The starting design is a 66-residue minibinder that rests a helix, several strands and their loops against its target, a UspA-domain universal stress protein from Alteromonadales.

Target sequence: MSLKHILMPVDLAFNELVEREVSMALKLLDDDGVIDILFVDDTASHRRMAITAVSDRLTEKHSATELAVQAMFDAIIPKWNRGRCIIRHGAVSDEVVAQAKKSNADAIVMASAKPKFRSYLLGSNAAKIVRHAHCSVFVVR

Starting design: MSKKFTAEEILEILKDGDSVILIIPGDDKYVKELIEELENYKVRIKIFKNENGFYVFFLDLEEKKQ

Computed backbone of the complex, before any changes:
């Protein structure tokens, strides 16, 4: 279609819908448009940074995460449509909305989990993203 | 500036899934015209406003698996 810039939040723990997300994003995208992927690490890092953390273990986990996100980006997004591979730390919905605004994204494309065995990206995170978004959000079910 | 989708573009998006949840920011005139056009194509529509005053559209093609 005609979008220039799509933000696609991803979940490393479960990615079977990623092909549907990419298919939807490419369908919405102009030929020269770009897709950014965004991974938000909302695990114990922000909880434990508030008190004390073993920084060497967090550093090693962070590096493995960066490699996994980059490998996913390179595997799923066609080279000519690659924007940025982005990693953030914090609350998923807050970071997604903030990044979409910061990047001036035309839309967010994200997966809708089928029942109950999936991550909560659809549940409270998806609801919060929809509630606070300033651009179109496409949810693939 | 958010893109204003046409009814035809939305219908093309809906063809790929059983149901799609779309969040489409727009203005009141655009939203009213879009709803009127989509009603011609057997699209089920649920709408509310989010906290930023944007319209949230829950759209799917009429159920085929009831």
């Amino acid at each position: 279609m005609s979008l220039k810039h799509i933000l696609m939040p991803v979940d490393l723990a479960f990615n079977e819908l990623v092909e549907r997300e990419v298919s939807m994003a490419l369908k919405l995208l102009d030929d020269d448009g770009v897709i950014d992927i965004l991974f938000v690490d909302d695990t114990a890092s922000h909880r434990r940074m508030a008190i004390t953390a073993v920084s060497d273990r967090l550093t090693e986990k962070h590096s493995a995460t960066e490699l996994a996100v980059q490998a996913m980006f390179d595997a799923i997004i066609p080279k000519w449509n690659r924007g940025r591979c982005i990693i953030r730390h914090g609350a998923v919905s807050d970071e997604v909305v903030a990044q979409a605004k910061k990047s001036n994204a035309d839309a967010i494309v994200m997966a809708s989990a089928k029942p109950k065995f999936r991550s909560y990206l659809l549940g409270s995170n998806a609801a919060k993203i929809v509630r606070h978004a300033h651009c179109s959000v496409f949810v693939v079910r | 500036m958010s893109k204003k989708f046409t009814a035809e573009e939305i219908l093309e998006i809906l063809k790929d899934g059983d149901s799609v949840i779309l969040i489409i920011p727009g203005d009141d005139k655009y939203v009213k015209e879009l709803i009127e056009e989509l009603e011609n194509y057997k699209v089920r529509i649920k709408i509310f406003k989010n906290e930023n005053g944007f319209y949230v559209f829950f759209l799917d093609l009429e159920e085929k698996k009831q």

The binder's Phe5 and Ile13 cover a hydrophobic patch around the target's Leu3, Met24, Leu28 and Phe138. Its first strand lies along target residues Val137 to Val139, while its Asn50, Glu51 and Asn52 hydrogen-bond to the target's Val130 to His134 stretch. Below, residues belong to the binder unless assigned to the target. All structures and shifts in binding are computed, not measured.

## Variant 1

Problem: Loop residue Asn52 hydrogen-bonds to the target's His132 and His134, Phe54 leans on the latter, and Gly17 has no steady contact. Would I regret ordering Gly17Ser, Asn52Glu and Phe54Asp?

Solution: Probably; predicted binding gets far worse. No reliable pose emerges. Two new acids may disrupt the contacts around these histidines.

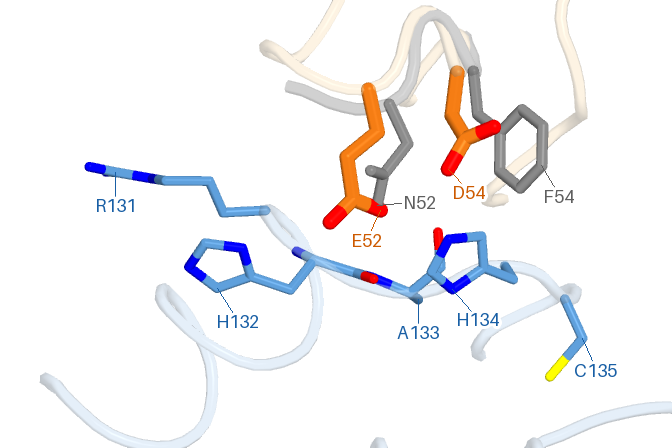
Asn52Glu and Phe54Asp overlaid on the earlier pose, with old side chains gray, new ones orange and target Arg131 to Cys135 blue. Each close-up shows one of several predicted models, with close polar atoms joined by dashes; the text goes by what most predictions agree on, which may be fewer bonds.

## Variant 2

Problem: Val20 grazes target Val139, Asn50 bonds to the target backbone at Val130, Arg131 and Ala133, and Phe54 meets target His134. Will the target be bound less tightly after Val20Trp, Asn50Met and Phe54Asn?

Solution: No, about equally tightly in the prediction, so the starting design stays. Trp20 reaches the target's Met24 and Val140, perhaps offsetting contacts lost at positions 50 and 54.

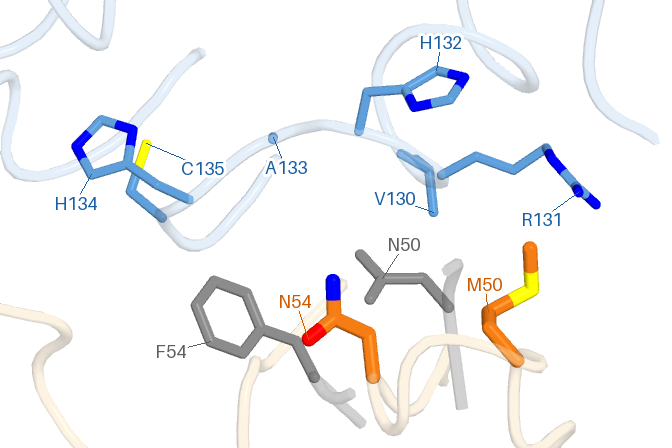
Asn50Met and Phe54Asn beside target Val130 to Cys135.

## Variant 3

Problem: Met1 brushes target Asp106, Lys3 contacts target Ser2 and Leu3, and Asp16 forms a salt bridge with target Lys27. True or false: Met1Glu, Lys3Val and Asp16Glu make a weaker binder.

Solution: True, it is predicted to be far weaker. With no dependable pose, the cause stays unclear.

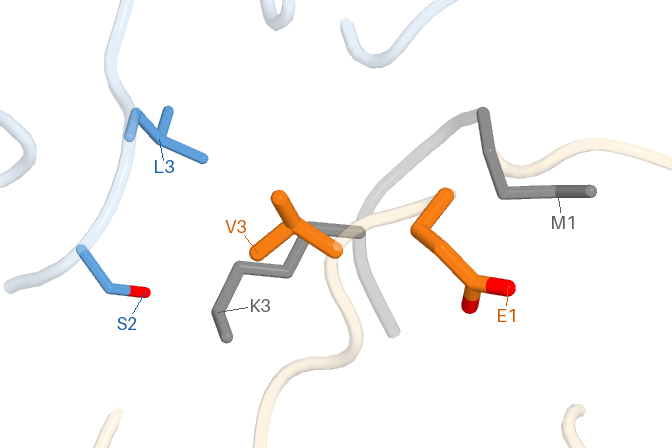
Lys3Val and Met1Glu overlaid on the earlier pose, near target Ser2 and Leu3.

## Variant 4

Problem: In the strands, Val20 grazes target Val139, Ile23 rests on target Val130 and Val137, and Lys46 has no steady partner. Are Val20Leu, Ile23Val and Lys46Glu changes I'd regret?

Solution: No, predicted binding improves, making this the best design so far. Val23 keeps both partners and adds a backbone hydrogen bond to target Val137, while Ser19 bonds to target Arg141. The smaller valine may let the strand settle closer.

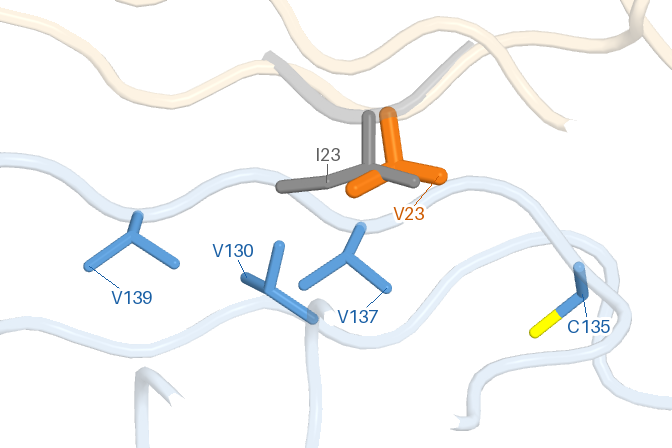
Ile23Val among target Val130, Val137 and Val139.

## Variant 5

Problem: Met1 skims target Asn104 and Asp106, and Asp60, in the third strand, skims target Arg141. Will Met1Thr and Asp60Tyr loosen binding?

Solution: No, computed binding is about equal, and neither is kept. Tyr60 meets target Tyr120, apparently to little benefit.

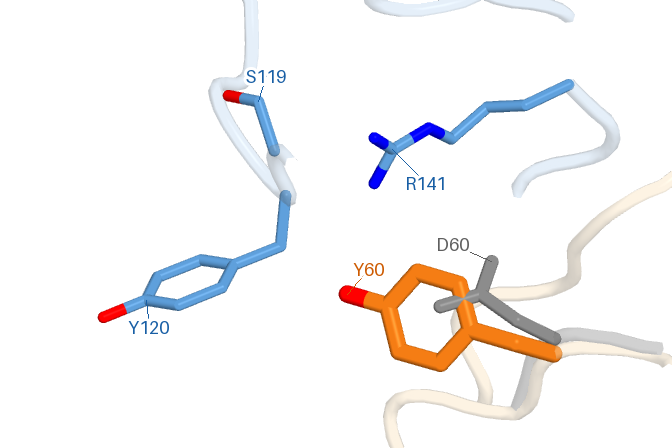
Asp60Tyr near target Tyr120 and Arg141.

## Variant 6

Problem: Met1 makes only glancing contacts, and Leu22, in the first strand, sits against target Phe138. True or false: Met1Glu with Leu22Phe weakens binding.

Solution: False; predicted binding barely shifts, and both are dropped. Phe22 keeps the same partner, and Glu1 has none. This suggests that Lys3Val or Asp16Glu accounts for variant 3.

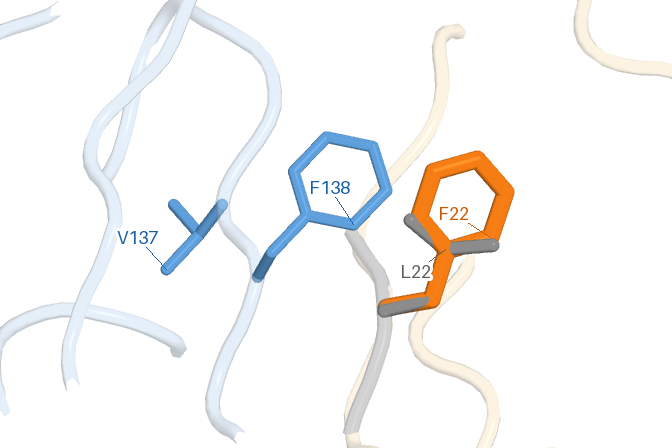
Leu22Phe beside target Val137 and Phe138.

## Variant 7

Problem: Gly17, in the first helix, brushes target Arg141, to which Ser19 hydrogen-bonds. Would I regret ordering Gly17Thr and Ser19Asp?

Solution: No, modelled binding improves, and both carry forward. Thr17 bonds to the backbone of target Arg141, and Asp19 forms salt bridges with target Lys114 and Arg141. An acid plausibly suits this positively charged corner.

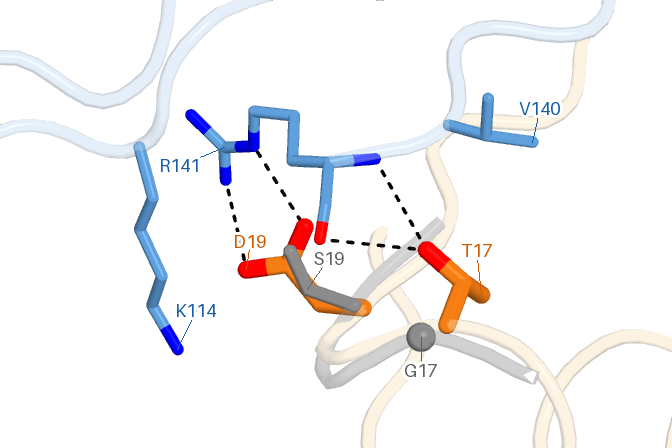
Ser19Asp and Gly17Thr near target Lys114 and Arg141.

## Variant 8

Problem: Loop residue Glu51 forms a salt bridge with target Arg131 and a hydrogen bond with target His132, while Phe57 has no steady contact. Will the target be held less tightly after Glu51Asp and Phe57Leu?

Solution: No, more tightly by prediction, and both are kept. Asp51 holds the same partners with a shorter side chain and Leu57 gains none, so the contacts do not explain the gain.

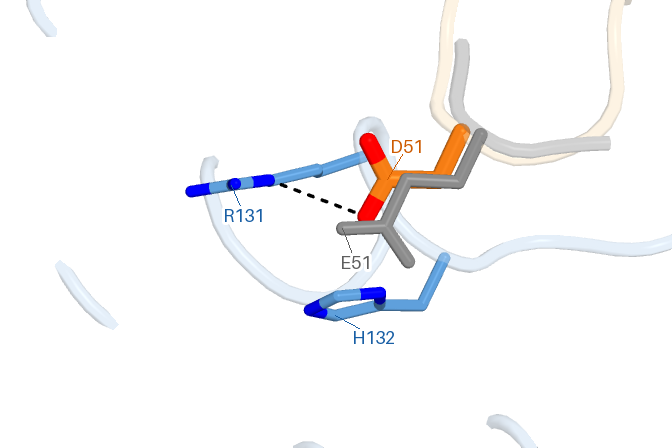
Glu51Asp beside target Arg131 and His132.

## Variant 9

Problem: Asn50 bonds to the target backbone at Val130 and Ala133, and Asp51 pairs with target Arg131. True or false: Asn50Val and Asp51Asn make a weaker binder.

Solution: True, much weaker in the prediction. Val50 cannot make those side-chain bonds, neutral Asn51 loses the salt bridge, and Asn52 releases the target's histidines. Since variant 2 tolerates losing Asn50, the missing charge or a disturbed loop may matter more.

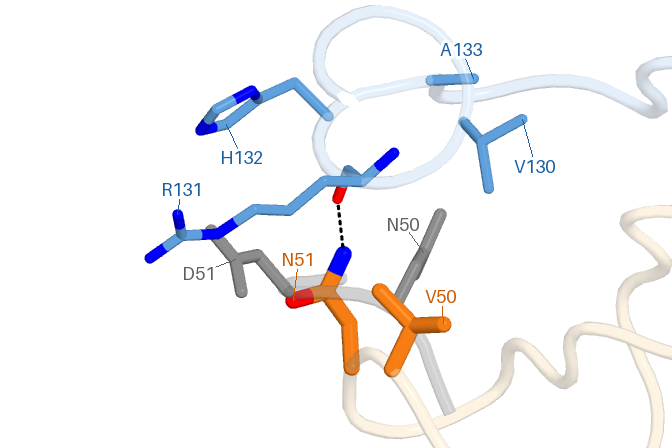
Asn50Val and Asp51Asn beside target Val130 to Ala133.

## Variant 10

Problem: Ile21 nestles among target Leu122, Val139 and Arg141, Asp51 pairs with target Arg131, and Phe54 covers target His134 and Cys135. Would I regret Ile21Arg, Asp51Gln and Phe54Ser?

Solution: Probably; computed binding is far worse. The pose shifts, Arg21 bonds to the target backbone around Val130 to Cys135, and Gln51 and Ser54 lose contact. Arginine's charge may be unwelcome in isoleucine's largely hydrophobic site.

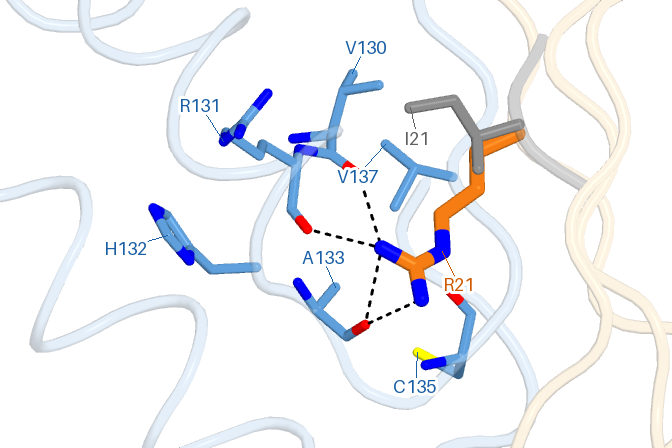
Ile21Arg near target Val130, Cys135 and Val137, with the old binder overlaid on the variant's pose.

## Variant 11

Problem: Besides filling that site, Ile21 shares a backbone hydrogen bond with target Val139. Ile35, in the second helix, has no steady contact. Will Ile21Pro and Ile35Val loosen binding?

Solution: No, predicted binding tightens, and this becomes the best design so far. Pro21 keeps the same contacts, including the backbone bond, which proline can accept through its carbonyl. Residues 17 to 19 lose hydrogen bonds to target Arg141, so the contacts leave the improvement unexplained.

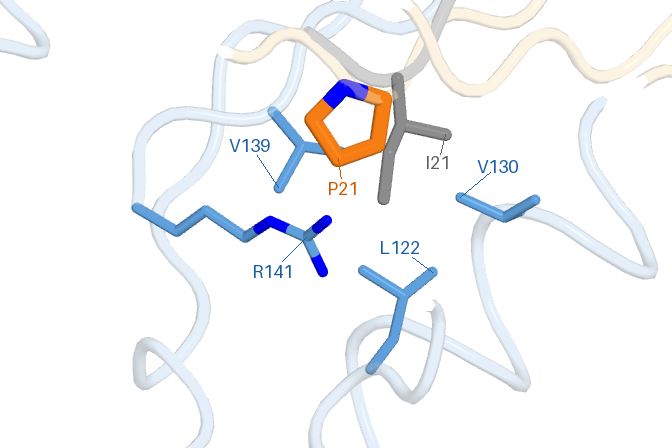
Ile21Pro among target Leu122, Val139 and Arg141.

## Variant 12

Problem: Phe5 covers target Met1, Leu3, Leu28 and Phe138, Glu46 now touches target Tyr120, and Asn50 bonds to the target backbone. True or false: Phe5Ile, Glu46Gln and Asn50His weaken binding.

Solution: True, the predicted loss is large. The binder sits elsewhere, with His50 against target Leu67, Gln70 and Ala71. Losing the Phe5 ring may help unseat it, though no change is tested alone.

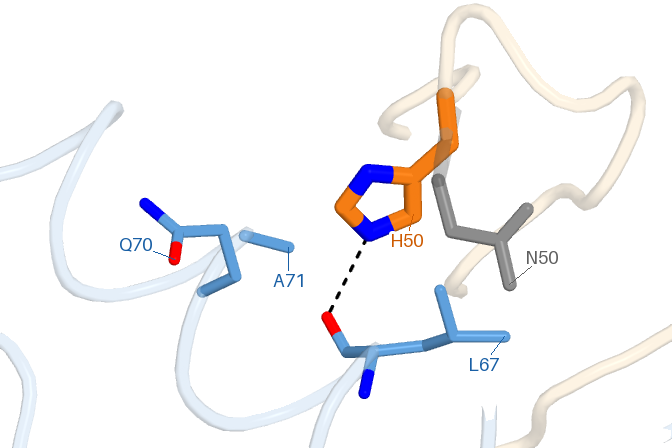
Asn50His near target Leu67, Gln70 and Ala71, with the old binder overlaid on the variant's pose.

## Variant 13

Problem: Helix residue Glu12 touches target Met1, and strand residue Phe58 lies against target Tyr120 and Leu122. Is Glu12Asn with Phe58Ile an order I'd regret?

Solution: Probably; modelled binding gets much worse. No trustworthy pose results. Asparagine may destabilize the helix, or isoleucine may lack the ring's reach.

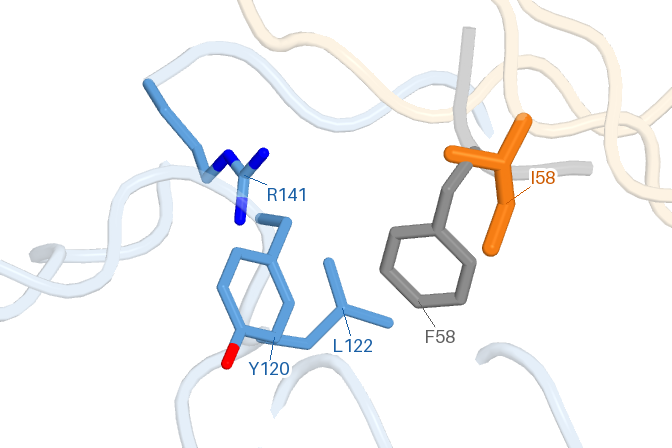
Phe58Ile near target Tyr120, Leu122 and Arg141.

## Variant 14

Problem: Ile13 fits among target Met1, Met24, Leu28 and Phe138, and Asp51 holds target Arg131 and His132. Will the target be bound less tightly after Ile13Trp and Asp51Glu?

Solution: Yes, far less tightly by prediction, with no reliable pose. Earlier designs accommodate Glu51, so crowding by tryptophan is the likelier cause.

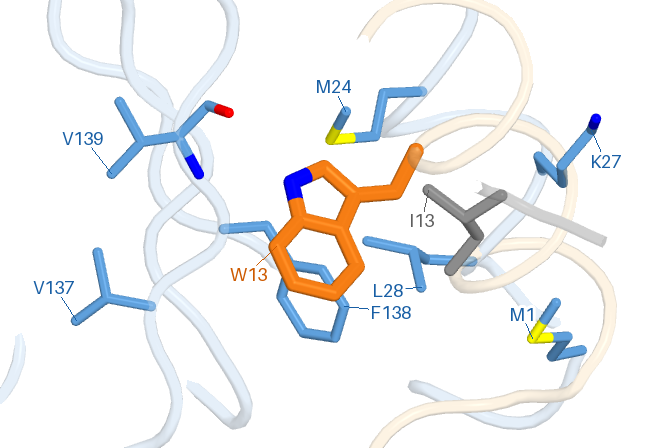
Ile13Trp overlaid on the earlier pose, among target Met1, Met24, Leu28 and Phe138.

## Variant 15

Problem: Phe5 covers the hydrophobic patch, Glu9 touches target Met1, and Asp16 pairs with target Lys27. True or false: Phe5Trp, Glu9Phe and Asp16Tyr make a weaker binder.

Solution: True, it is computed to be far weaker. Trp5 and Phe9 both touch target Leu28, but neither holds target Met1, and Tyr16 has no steady partner. The lost salt bridge and added bulk may both contribute.

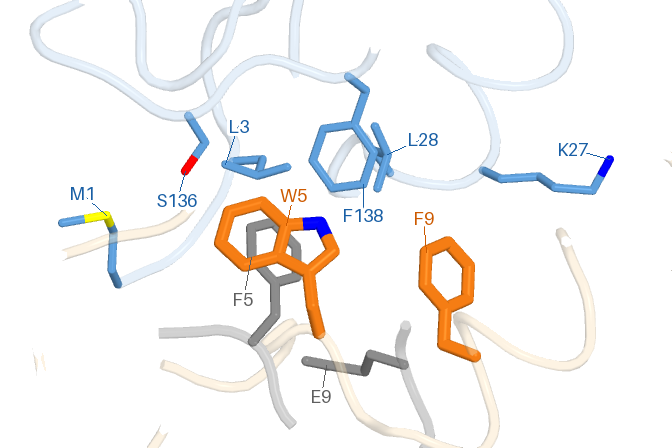
Phe5Trp and Glu9Phe near target Met1, Leu3, Leu28 and Phe138.

## Variant 16

Problem: Asp19 forms a salt bridge with target Arg141, and Pro21 rests among target Leu122, Val139 and Arg141. Would I regret ordering Asp19Ser and Pro21Phe?

Solution: Probably; predicted binding gets worse. Ser19 trades the salt bridge for a backbone bond, and Phe21 reaches target Tyr120 while Phe58 loses target Leu122. The missing charge, or competition between the rings, could be responsible.

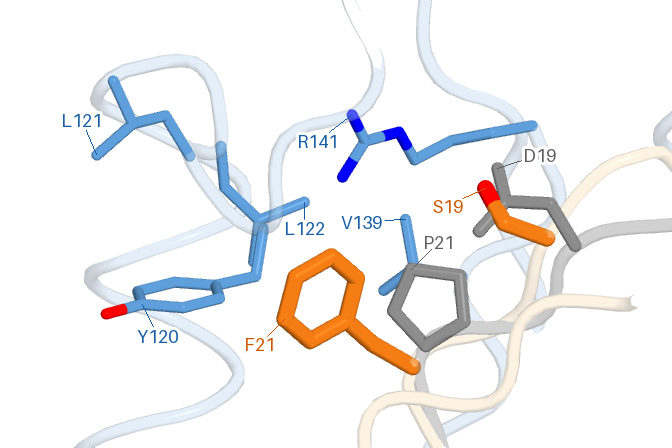
Pro21Phe and Asp19Ser near target Tyr120, Leu122, Val139 and Arg141.

## What the target wants

The best design overall is variant 11, predicted to bind far better than the start. It carries Gly17Thr, Ser19Asp, Val20Leu, Ile21Pro, Ile23Val, Ile35Val, Lys46Glu, Glu51Asp and Phe57Leu.

Final design: MSKKFTAEEILEILKDTDDLPLVIPGDDKYVKELVEELENYKVRIEIFKNDNGFYVLFLDLEEKKQ

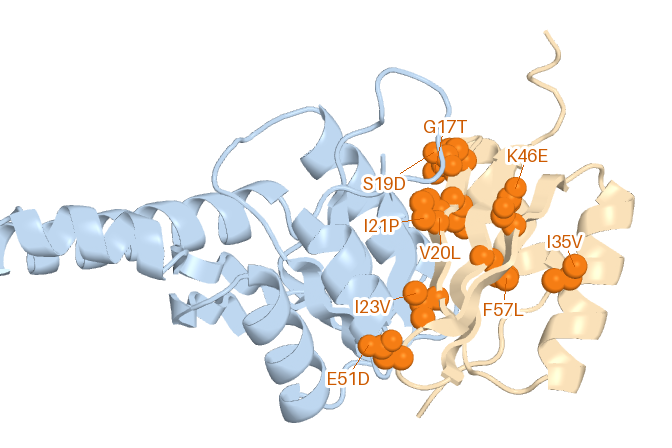
The final complex, with the target pale blue, the binder pale orange and side chains that differ from the start as orange spheres.

Because the changes come in groups, lessons about single positions are inferences. The predictions favor well-fitted hydrophobic side chains: Phe5 and Ile13 on the patch around target Leu28 and Phe138, compact Pro21 and Val23 pairing with the backbone of target Val139 and Val137, and Phe58 against target Tyr120 and Leu122.

Around these, they favor aspartates at 16, 19 and 51, facing the target's Lys27, Arg141 and Arg131 respectively, with Asn50 and Asn52 hydrogen-bonding to the target backbone. Positions 1, 22 and 60 appear tolerant of the changes tried. The predictions disfavor variants that remove those acids, put a charged or bulky residue at 21, or load the first helix with large aromatic rings.